Researcher: A tryptophan that follows a proline in a loop is the most distinctive residue of this site on cystatin Pr15a, from Reduviidae. The binder is a nanobody.

The target sequence, possibly one domain of the protein, is: MFTVKLLAFMVVAVSLQHLAEATPKVCAGCPVEVDPNREDIKKSLAHVMAAKNSPDELVRIIKASTQVVNGIKYKVVFEVKNPSTNQVKICKTAYVSRPWEYEGYNVLEFGCKA

The starting nanobody is: EVQLQESGGGLVQAGGSLRLSCAASGSSISDDTVGWYRQAPGKQREVVAVILGPDYTDYVDSVKGRFTISRDNAKNTVYLQMNSLKPEDTAVYYCNVTRIGSGPKSEWGKGTLVTVSS

Predicted complex (target, then binder):
């Protein structure tokens, strides 16, 4: 009975630690969730969508994270709408900027689900 | 077209401090991704610190708590305050501006040498 409380406490403690790790001081090199409306997120996503020849229009960015690794890695969750069919999809993408190695972005993932 | 000029490098003892400046001319960098990169002899260039929005900064783990990146938009200048310097911080430090506008384009400074003696 109290072992269940201990497990629940550890889950809560891990969740609080995970939230603290979303700040720069807690988790070295971990992704940091950022304001999805930041100009750098909007601009970089627009280039990635264009590079993928996406027929969709961006509706909104739902969430985004950045990470300083070997370069700057972006992960973005966003909503799009096909202007011809009005179909709405939720998309996820991951891309990396390494300006000493290449121009633009190296797209690791790009996928959408209705 | 933007041109970048770094300054503030030099020789400093371990534990000391330096402030690097990256002055931009030609156009404003206030809305661009800006950052400091470094290259030690025989190694690839690596990210040190970046500004990814008005106030969002991030750092490579080895410099967190010791280095601070900032931007003064009135002076069109990016700074890197380097405290508690270590010999492994010895490198040529480069400023970079990544313009995303009508096409992603990076501009680099010529670099400034930082040497940290033990």
């Amino acid at each position: 009975m109290f072992t269940v409380k201990l497990l629940a406490f550890m889950v809560v403690a891990v969740s609080l630690q995970h939230l603290a790790e979303a700040t720069p001081k807690v988790c070295a090199g971990c992704p940091v969730e950022v304001d999805p409306n930041r100009e750098d997120i909007k601009k970089s996503l627009a280039h990635v969508m264009a590079a993928k020849n996406s027929p969709d229009e961006l509706v909104r960015i739902i969430k985004a994270s950045t990470q300083v690794v070997n370069g700057i890695k972006y992960k973005v969750v966003f909503e799009v709408k096909n202007p011809s069919t009005n179909q709405v999809k939720i998309c996820k993408t991951a891309y990396v900027s390494r300006p000493w190695e290449y121009e633009g972005y190296n797209v690791l993932e790009f996928g959408c689900k209705a | 077209e933007v041109q970048l000029q770094e300054s503030g490098g030099g020789l400093v003892q371990a534990g000391g401090s330096l402030r690097l400046s990256c002055a931009a001319s030609g156009s404003s960098i206030s809305d661009d991704t800006v950052g400091w990169y470094r290259q030690a002899p025989g190694k690839q260039r690596e990210v040190v610190a970046v500004i990814l929005g008005p106030d969002y900064t991030d750092y490579v783990d080895s410099v967190k708590g010791r280095f601070t990146i900032s931007r003064d938009n009135a002076k069109n200048t990016v700074y890197l305050q380097m405290n508690s310097l270590k010999p492994e911080d010895t490198a040529v430090y480069y400023c970079n501006v990544t313009r995303i506008g009508s096409g992603p384009k990076s501009e680099w400074g010529k670099g400034t040498l930082v040497t940290v003696s033990s």

How should I read the results?

Modeller: Every structure and outcome here reflects how a prediction model sees the interface, and none is a laboratory measurement. Numbering is sequential along each chain and follows no antibody scheme. Each candidate is made from, and compared with, the best design so far, called the baseline. The starting design has no reliable placement on the target.

Researcher: What does Leu52Ile do in the binder's CDR2?

Modeller: It scores below the starting design, which remains the baseline. The side chain stays hydrophobic while its branch moves nearer the backbone. Neither version is placed with confidence, so contacts cannot explain the difference.

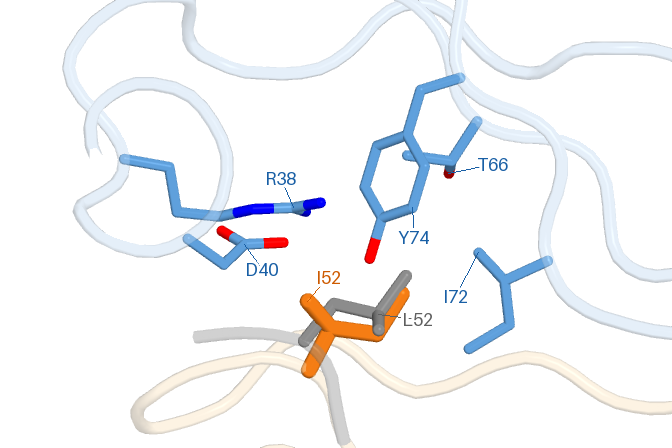
Leu52Ile, with the old side chain in gray, the new one in orange, and target residues including Arg38, Asp40 and Ile72 in blue. Here and below, any dashes link polar atoms that lie close in one sampled model; the description keeps to bonds found in a majority of the models.

Researcher: And Ile100Leu, in CDR3?

Modeller: That edit is expected to enhance affinity and is carried forward. The nanobody now takes a defined position, with its Leu100 against Lys43 in a target helix. Leucine branches farther from the backbone and may fit the hydrocarbon part of that lysine more easily, though there is no dependable isoleucine contact to compare.

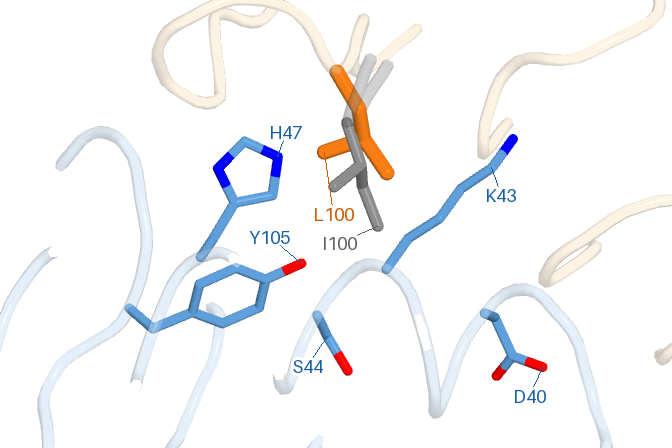
Ile100Leu with target residues Asp40, Lys43, Ser44, His47 and Tyr105.

Researcher: How does Gly53Asp in CDR2 fare on that baseline?

Modeller: Predicted affinity decreases sharply, so glycine stays. Binder Gly53 just grazes target Asp40, and with aspartate the complex becomes uncertain. A new negative charge beside an acidic residue is a plausible cause, as is losing glycine's small size and flexibility.

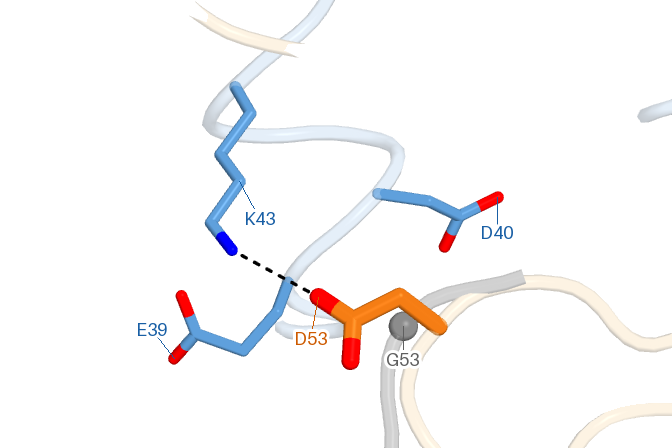
Gly53Asp with target residues Glu39, Asp40 and Lys43.

Researcher: What about Tyr59Arg, at the end of CDR2?

Modeller: This candidate is a far poorer predicted binder. Binder Tyr59 makes only glancing contact with target Val68, yet the arginine version has no settled placement. That contact hardly explains so large a loss; the ring may help support the nanobody's own structure.

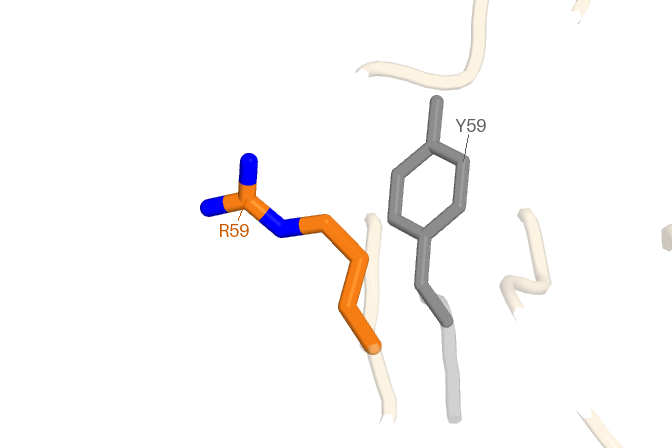
Tyr59Arg, with no target residue near enough to be drawn.

Researcher: And Tyr59Trp at the same position?

Modeller: It scores below the baseline, so Tyr59 is retained. The light touch on target Val68 again gives way to an uncertain arrangement. The loss is smaller than with arginine, suggesting that a larger aromatic ring can partly stand in for tyrosine.

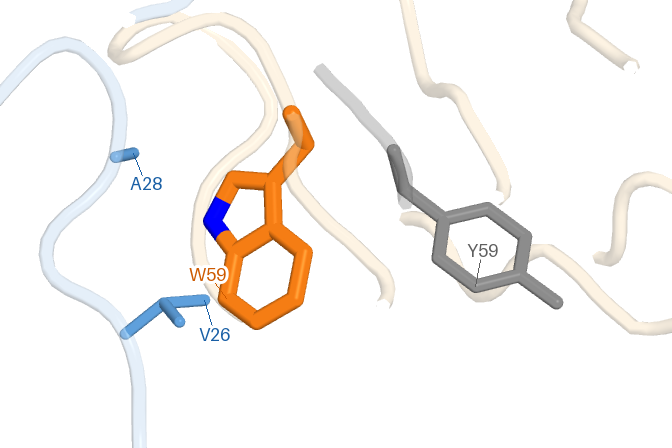
Tyr59Trp with target residues Val26 and Ala28.

Researcher: What happens with Leu52Met in CDR2?

Modeller: It is predicted to weaken binding greatly and is dropped. In the baseline, binder Leu52 rests against target Ile72, whereas the methionine candidate cannot be positioned reliably. Both side chains are nonpolar, so hydrophobicity alone appears insufficient here.

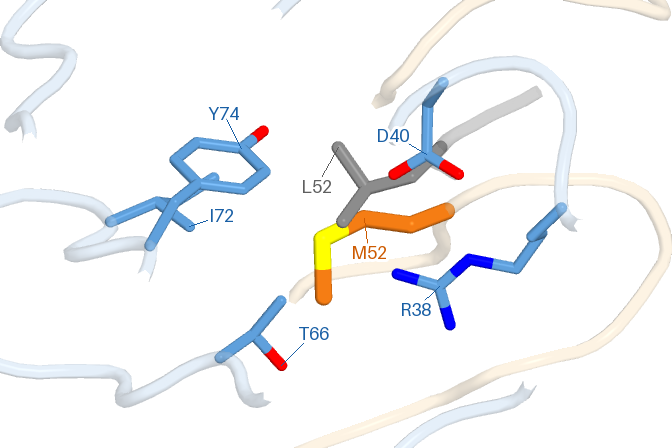
Leu52Met with target residues Arg38, Asp40, Thr66, Ile72 and Tyr74.

Researcher: How does Thr98Trp in CDR3 compare?

Modeller: It scores far below the baseline. Binder Thr98 has no persistent contact with the target, and tryptophan leaves the whole binding geometry in doubt. The bulky ring might crowd the interface or reshape CDR3, but the contacts do not say. Threonine stays.

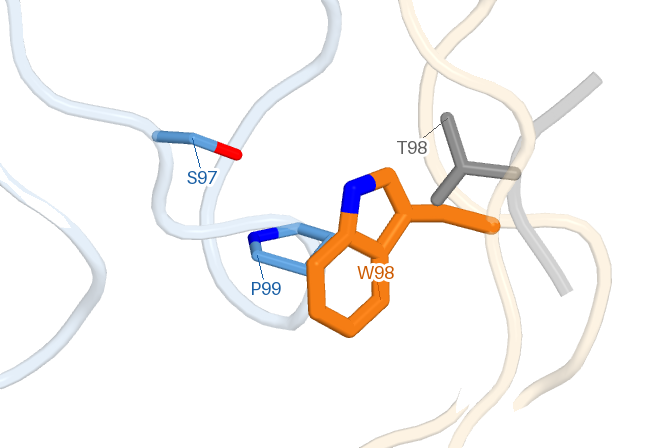
Thr98Trp with target residues Ser97 and Pro99.

Researcher: What does Leu52Ala do in CDR2?

Modeller: It is expected to reduce affinity substantially. Alanine removes most of the side chain that meets target Ile72, and no clear complex emerges. It may simply leave too much space unfilled.

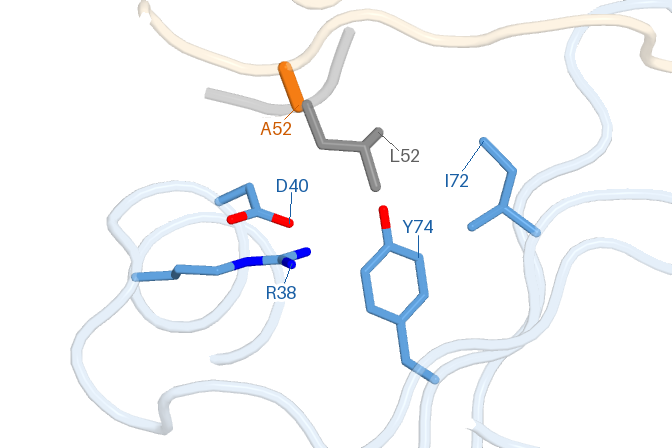
Leu52Ala overlaid on the baseline pose, with target residues Arg38, Asp40, Ile72 and Tyr74.

Researcher: And Leu52Pro?

Modeller: Predicted affinity decreases steeply. The placement that brings leucine against target Ile72 is no longer supported. Proline has a short reach, restricts the backbone and lacks an amide hydrogen, any of which could disturb this part of CDR2.

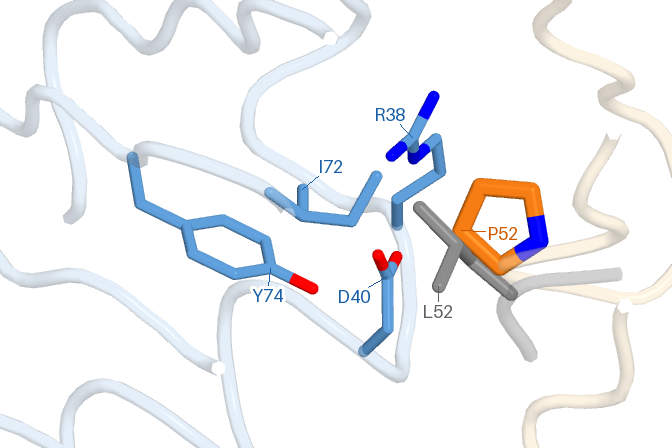
Leu52Pro with target residues Arg38, Asp40, Ile72 and Tyr74.

Researcher: How does Leu52Ile fare now that the binder carries Leu100?

Modeller: It is again a poorer predicted binder, though by less than the methionine, alanine and proline candidates. Leucine lies against target Ile72, while isoleucine gives no trustworthy arrangement. Similar size may soften the loss, but branching beside the backbone seems unhelpful in either background. The baseline still carries only Ile100Leu.

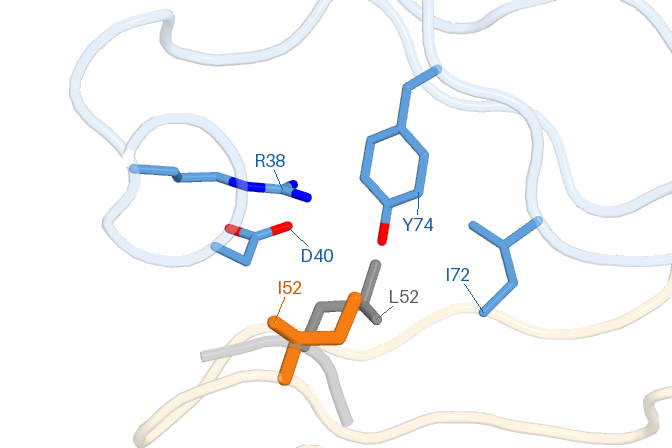
Leu52Ile overlaid on the baseline pose, with target residues Arg38, Asp40, Ile72 and Tyr74.

Researcher: And Leu52His?

Modeller: That edit is predicted to strengthen binding greatly and joins the baseline. Where leucine meets target Ile72, histidine lies against target Arg38 and Asp40. Elsewhere, binder Asp58 gains a hydrogen bond to target Thr66, and binder Pro104 loses contact with target Gly104.

Histidine's flat, polar ring can donate and accept hydrogen bonds, which probably suits these charged neighbours. None of the nonpolar side chains tried here offers that combination. Some of the gain may also come through the accompanying adjustment at binder Asp58.

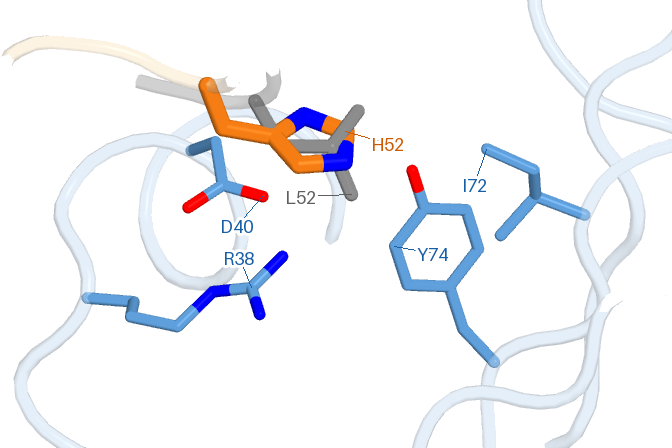
Leu52His with target residues Arg38, Asp40, Ile72 and Tyr74.

Researcher: What does Thr33His do in CDR1?

Modeller: The candidate scores far below the new baseline and is discarded. Binder Thr33 only brushes target Asp40, and with histidine the nanobody's position becomes unclear. The larger ring may compete for space with binder His52, which already contacts that aspartate.

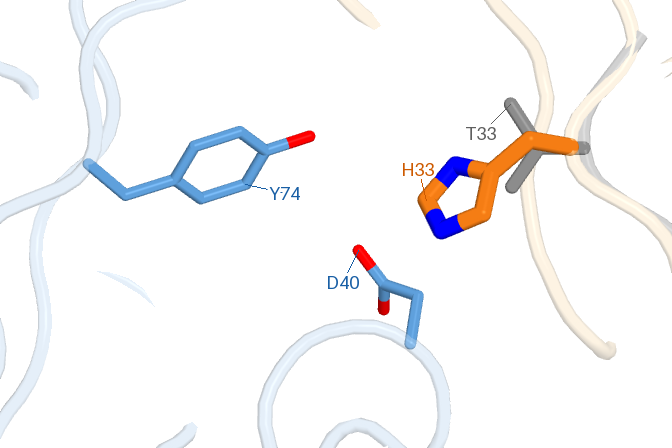
Thr33His overlaid on the baseline pose, with target residues Asp40 and Tyr74.

Researcher: How about Val50Leu, at the start of CDR2?

Modeller: It is expected to reduce affinity, so valine stays. Both side chains sit against target Ile72, and binder Pro104 even gains contact with target Gly104 and Tyr105. The contacts therefore do not explain the loss. Perhaps the longer leucine shifts an already close fit.

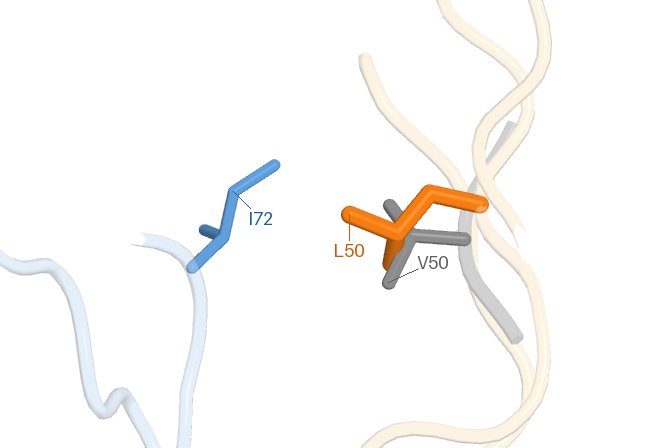
Val50Leu with target residue Ile72.

Researcher: What happens with Pro104Tyr in CDR3?

Modeller: Predicted affinity increases, and this candidate becomes the baseline. Binder Pro104 has no lasting target contact in the previous baseline, whereas tyrosine lies along Glu103, Gly104 and Tyr105 in a target loop. Its broad ring probably covers surface that proline reaches poorly, and removing proline may also free the backbone. The gain comes even though binder Leu100 gives up a contact with target Asp40.

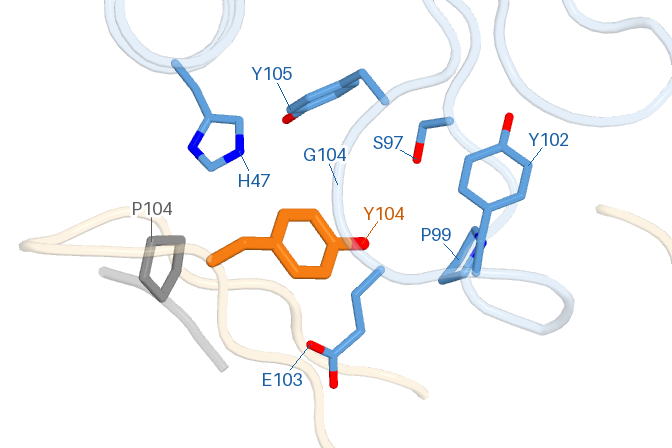
Pro104Tyr with target residues including His47, Pro99, Glu103, Gly104 and Tyr105.

Researcher: And Ser102Gly, in the same binder loop?

Modeller: Predicted affinity is essentially unchanged, and the baseline keeps serine. Neither residue engages the target consistently, so removing the small side chain appears to cost the interface little.

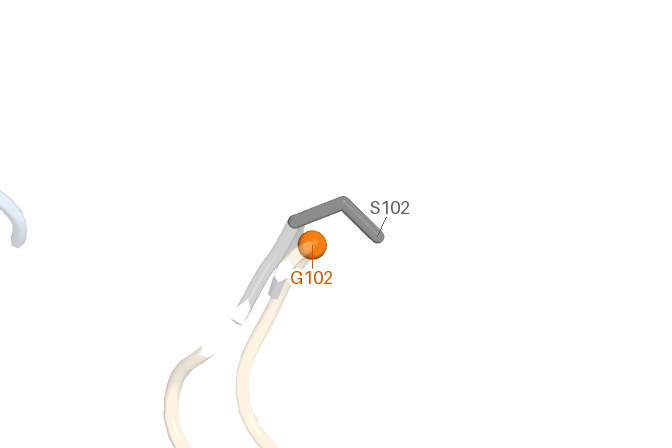
Ser102Gly, with no target residue near enough to be drawn.

Researcher: What does Asp58Lys do in CDR2?

Modeller: It makes a much poorer predicted binder and is dropped. Binder Asp58 hydrogen-bonds to Thr66 and rests against Val68, both in a target strand; with lysine, no dependable complex is predicted. Lysine is longer, reverses the charge and cannot accept a hydrogen bond with its charged tip, so it probably cannot take over aspartate's role.

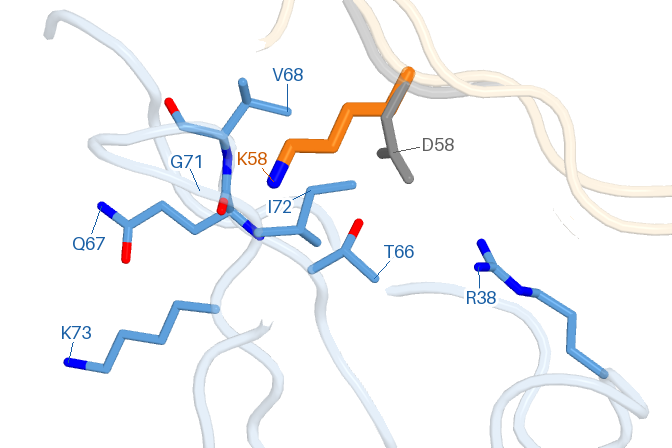
Asp58Lys overlaid on the baseline pose, with target residues including Arg38, Thr66, Val68 and Lys73.

Researcher: How does Tyr56Asn in CDR2 compare?

Modeller: It scores about level with the baseline, which retains tyrosine. Binder Tyr56 hydrogen-bonds to target Asp35 and leans on target Arg38. Asparagine keeps the arginine contact but loses the hydrogen bond, suggesting that neither that bond nor the aromatic ring is essential.

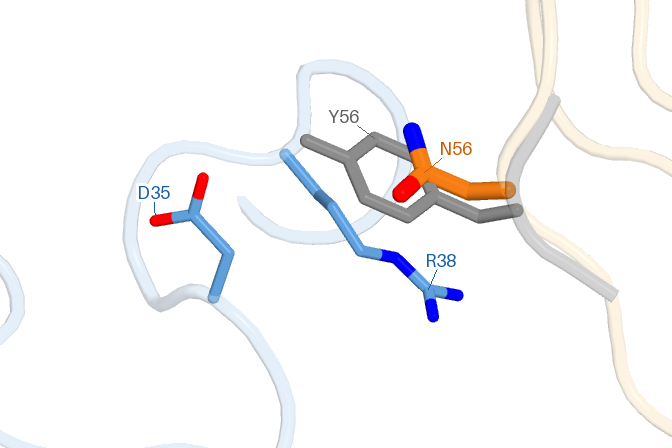
Tyr56Asn with target residues Asp35 and Arg38.

Researcher: And Asp58Glu in CDR2?

Modeller: It is expected to bind about as well as the baseline, so aspartate stays. Glutamate preserves the hydrogen bond to target Thr66, while its packing moves from target Val68 to Thr66 itself. Taken with the lysine result, this suggests that the carboxylate matters more than the exact length.

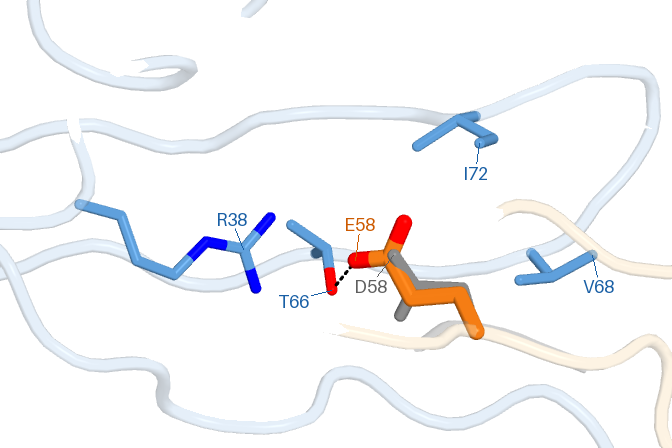
Asp58Glu with target residues Arg38, Thr66, Val68 and Ile72.

Researcher: Which design comes out best overall?

Modeller: The one carrying Leu52His + Ile100Leu + Pro104Tyr. It is a far better predicted binder than the start, and its interface is modelled with confidence.

Its sequence is: EVQLQESGGGLVQAGGSLRLSCAASGSSISDDTVGWYRQAPGKQREVVAVIHGPDYTDYVDSVKGRFTISRDNAKNTVYLQMNSLKPEDTAVYYCNVTRLGSGYKSEWGKGTLVTVSS

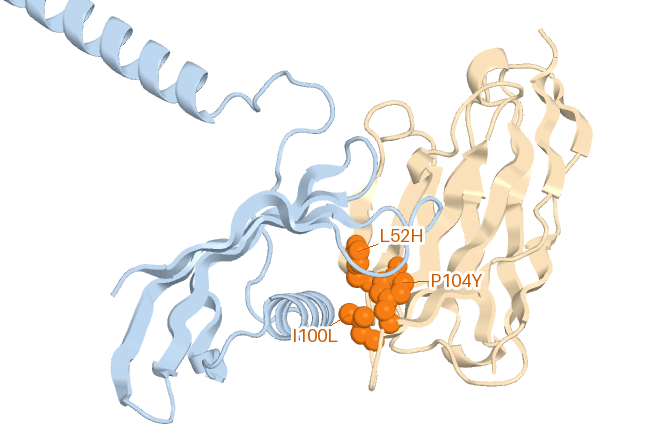
The whole final complex, with the target in pale blue, the binder in pale orange, and the side chains of Leu52His + Ile100Leu + Pro104Tyr as orange spheres.

Researcher: What does this target want from a binder?

Modeller: In CDR2, the predictions favor polar groups matched to particular partners. Binder position 52 does best with histidine, which in the final design both touches and hydrogen-bonds to target Asp40. Position 58 suits either acidic residue facing target Thr66, and position 50 prefers compact valine to leucine against target Ile72.

In CDR3, they favor broad packing. Binder Leu100 ends up against target Lys43, Ser44, His47 and Tyr105, while the aromatic binder Tyr104 covers the target loop from Glu103 to Tyr105.

The framework receives the distinctive tryptophan, target Trp100, among binder Tyr37, Arg45, Val47 and Trp108. The adjacent target Pro99 meets binder Tyr37, Trp108 and, from CDR3, Asn96. Binder Val47 and Val60 also contact target Val68, and binder Asp61 hydrogen-bonds to the backbone of target Gly29. No candidate tests these positions, so their importance rests on the modelled structure alone.

The predictions tolerate asparagine at binder position 56 and glycine at 102, without gain. They disfavor the nonpolar residues tried at 52, aspartate at 53, lysine at 58, the bulkier replacements at 33, 50 and 98, and arginine or tryptophan at 59. Binder Thr33, Gly53, Tyr59 and Thr98 make little or no target contact, yet the predictions favor keeping each of them.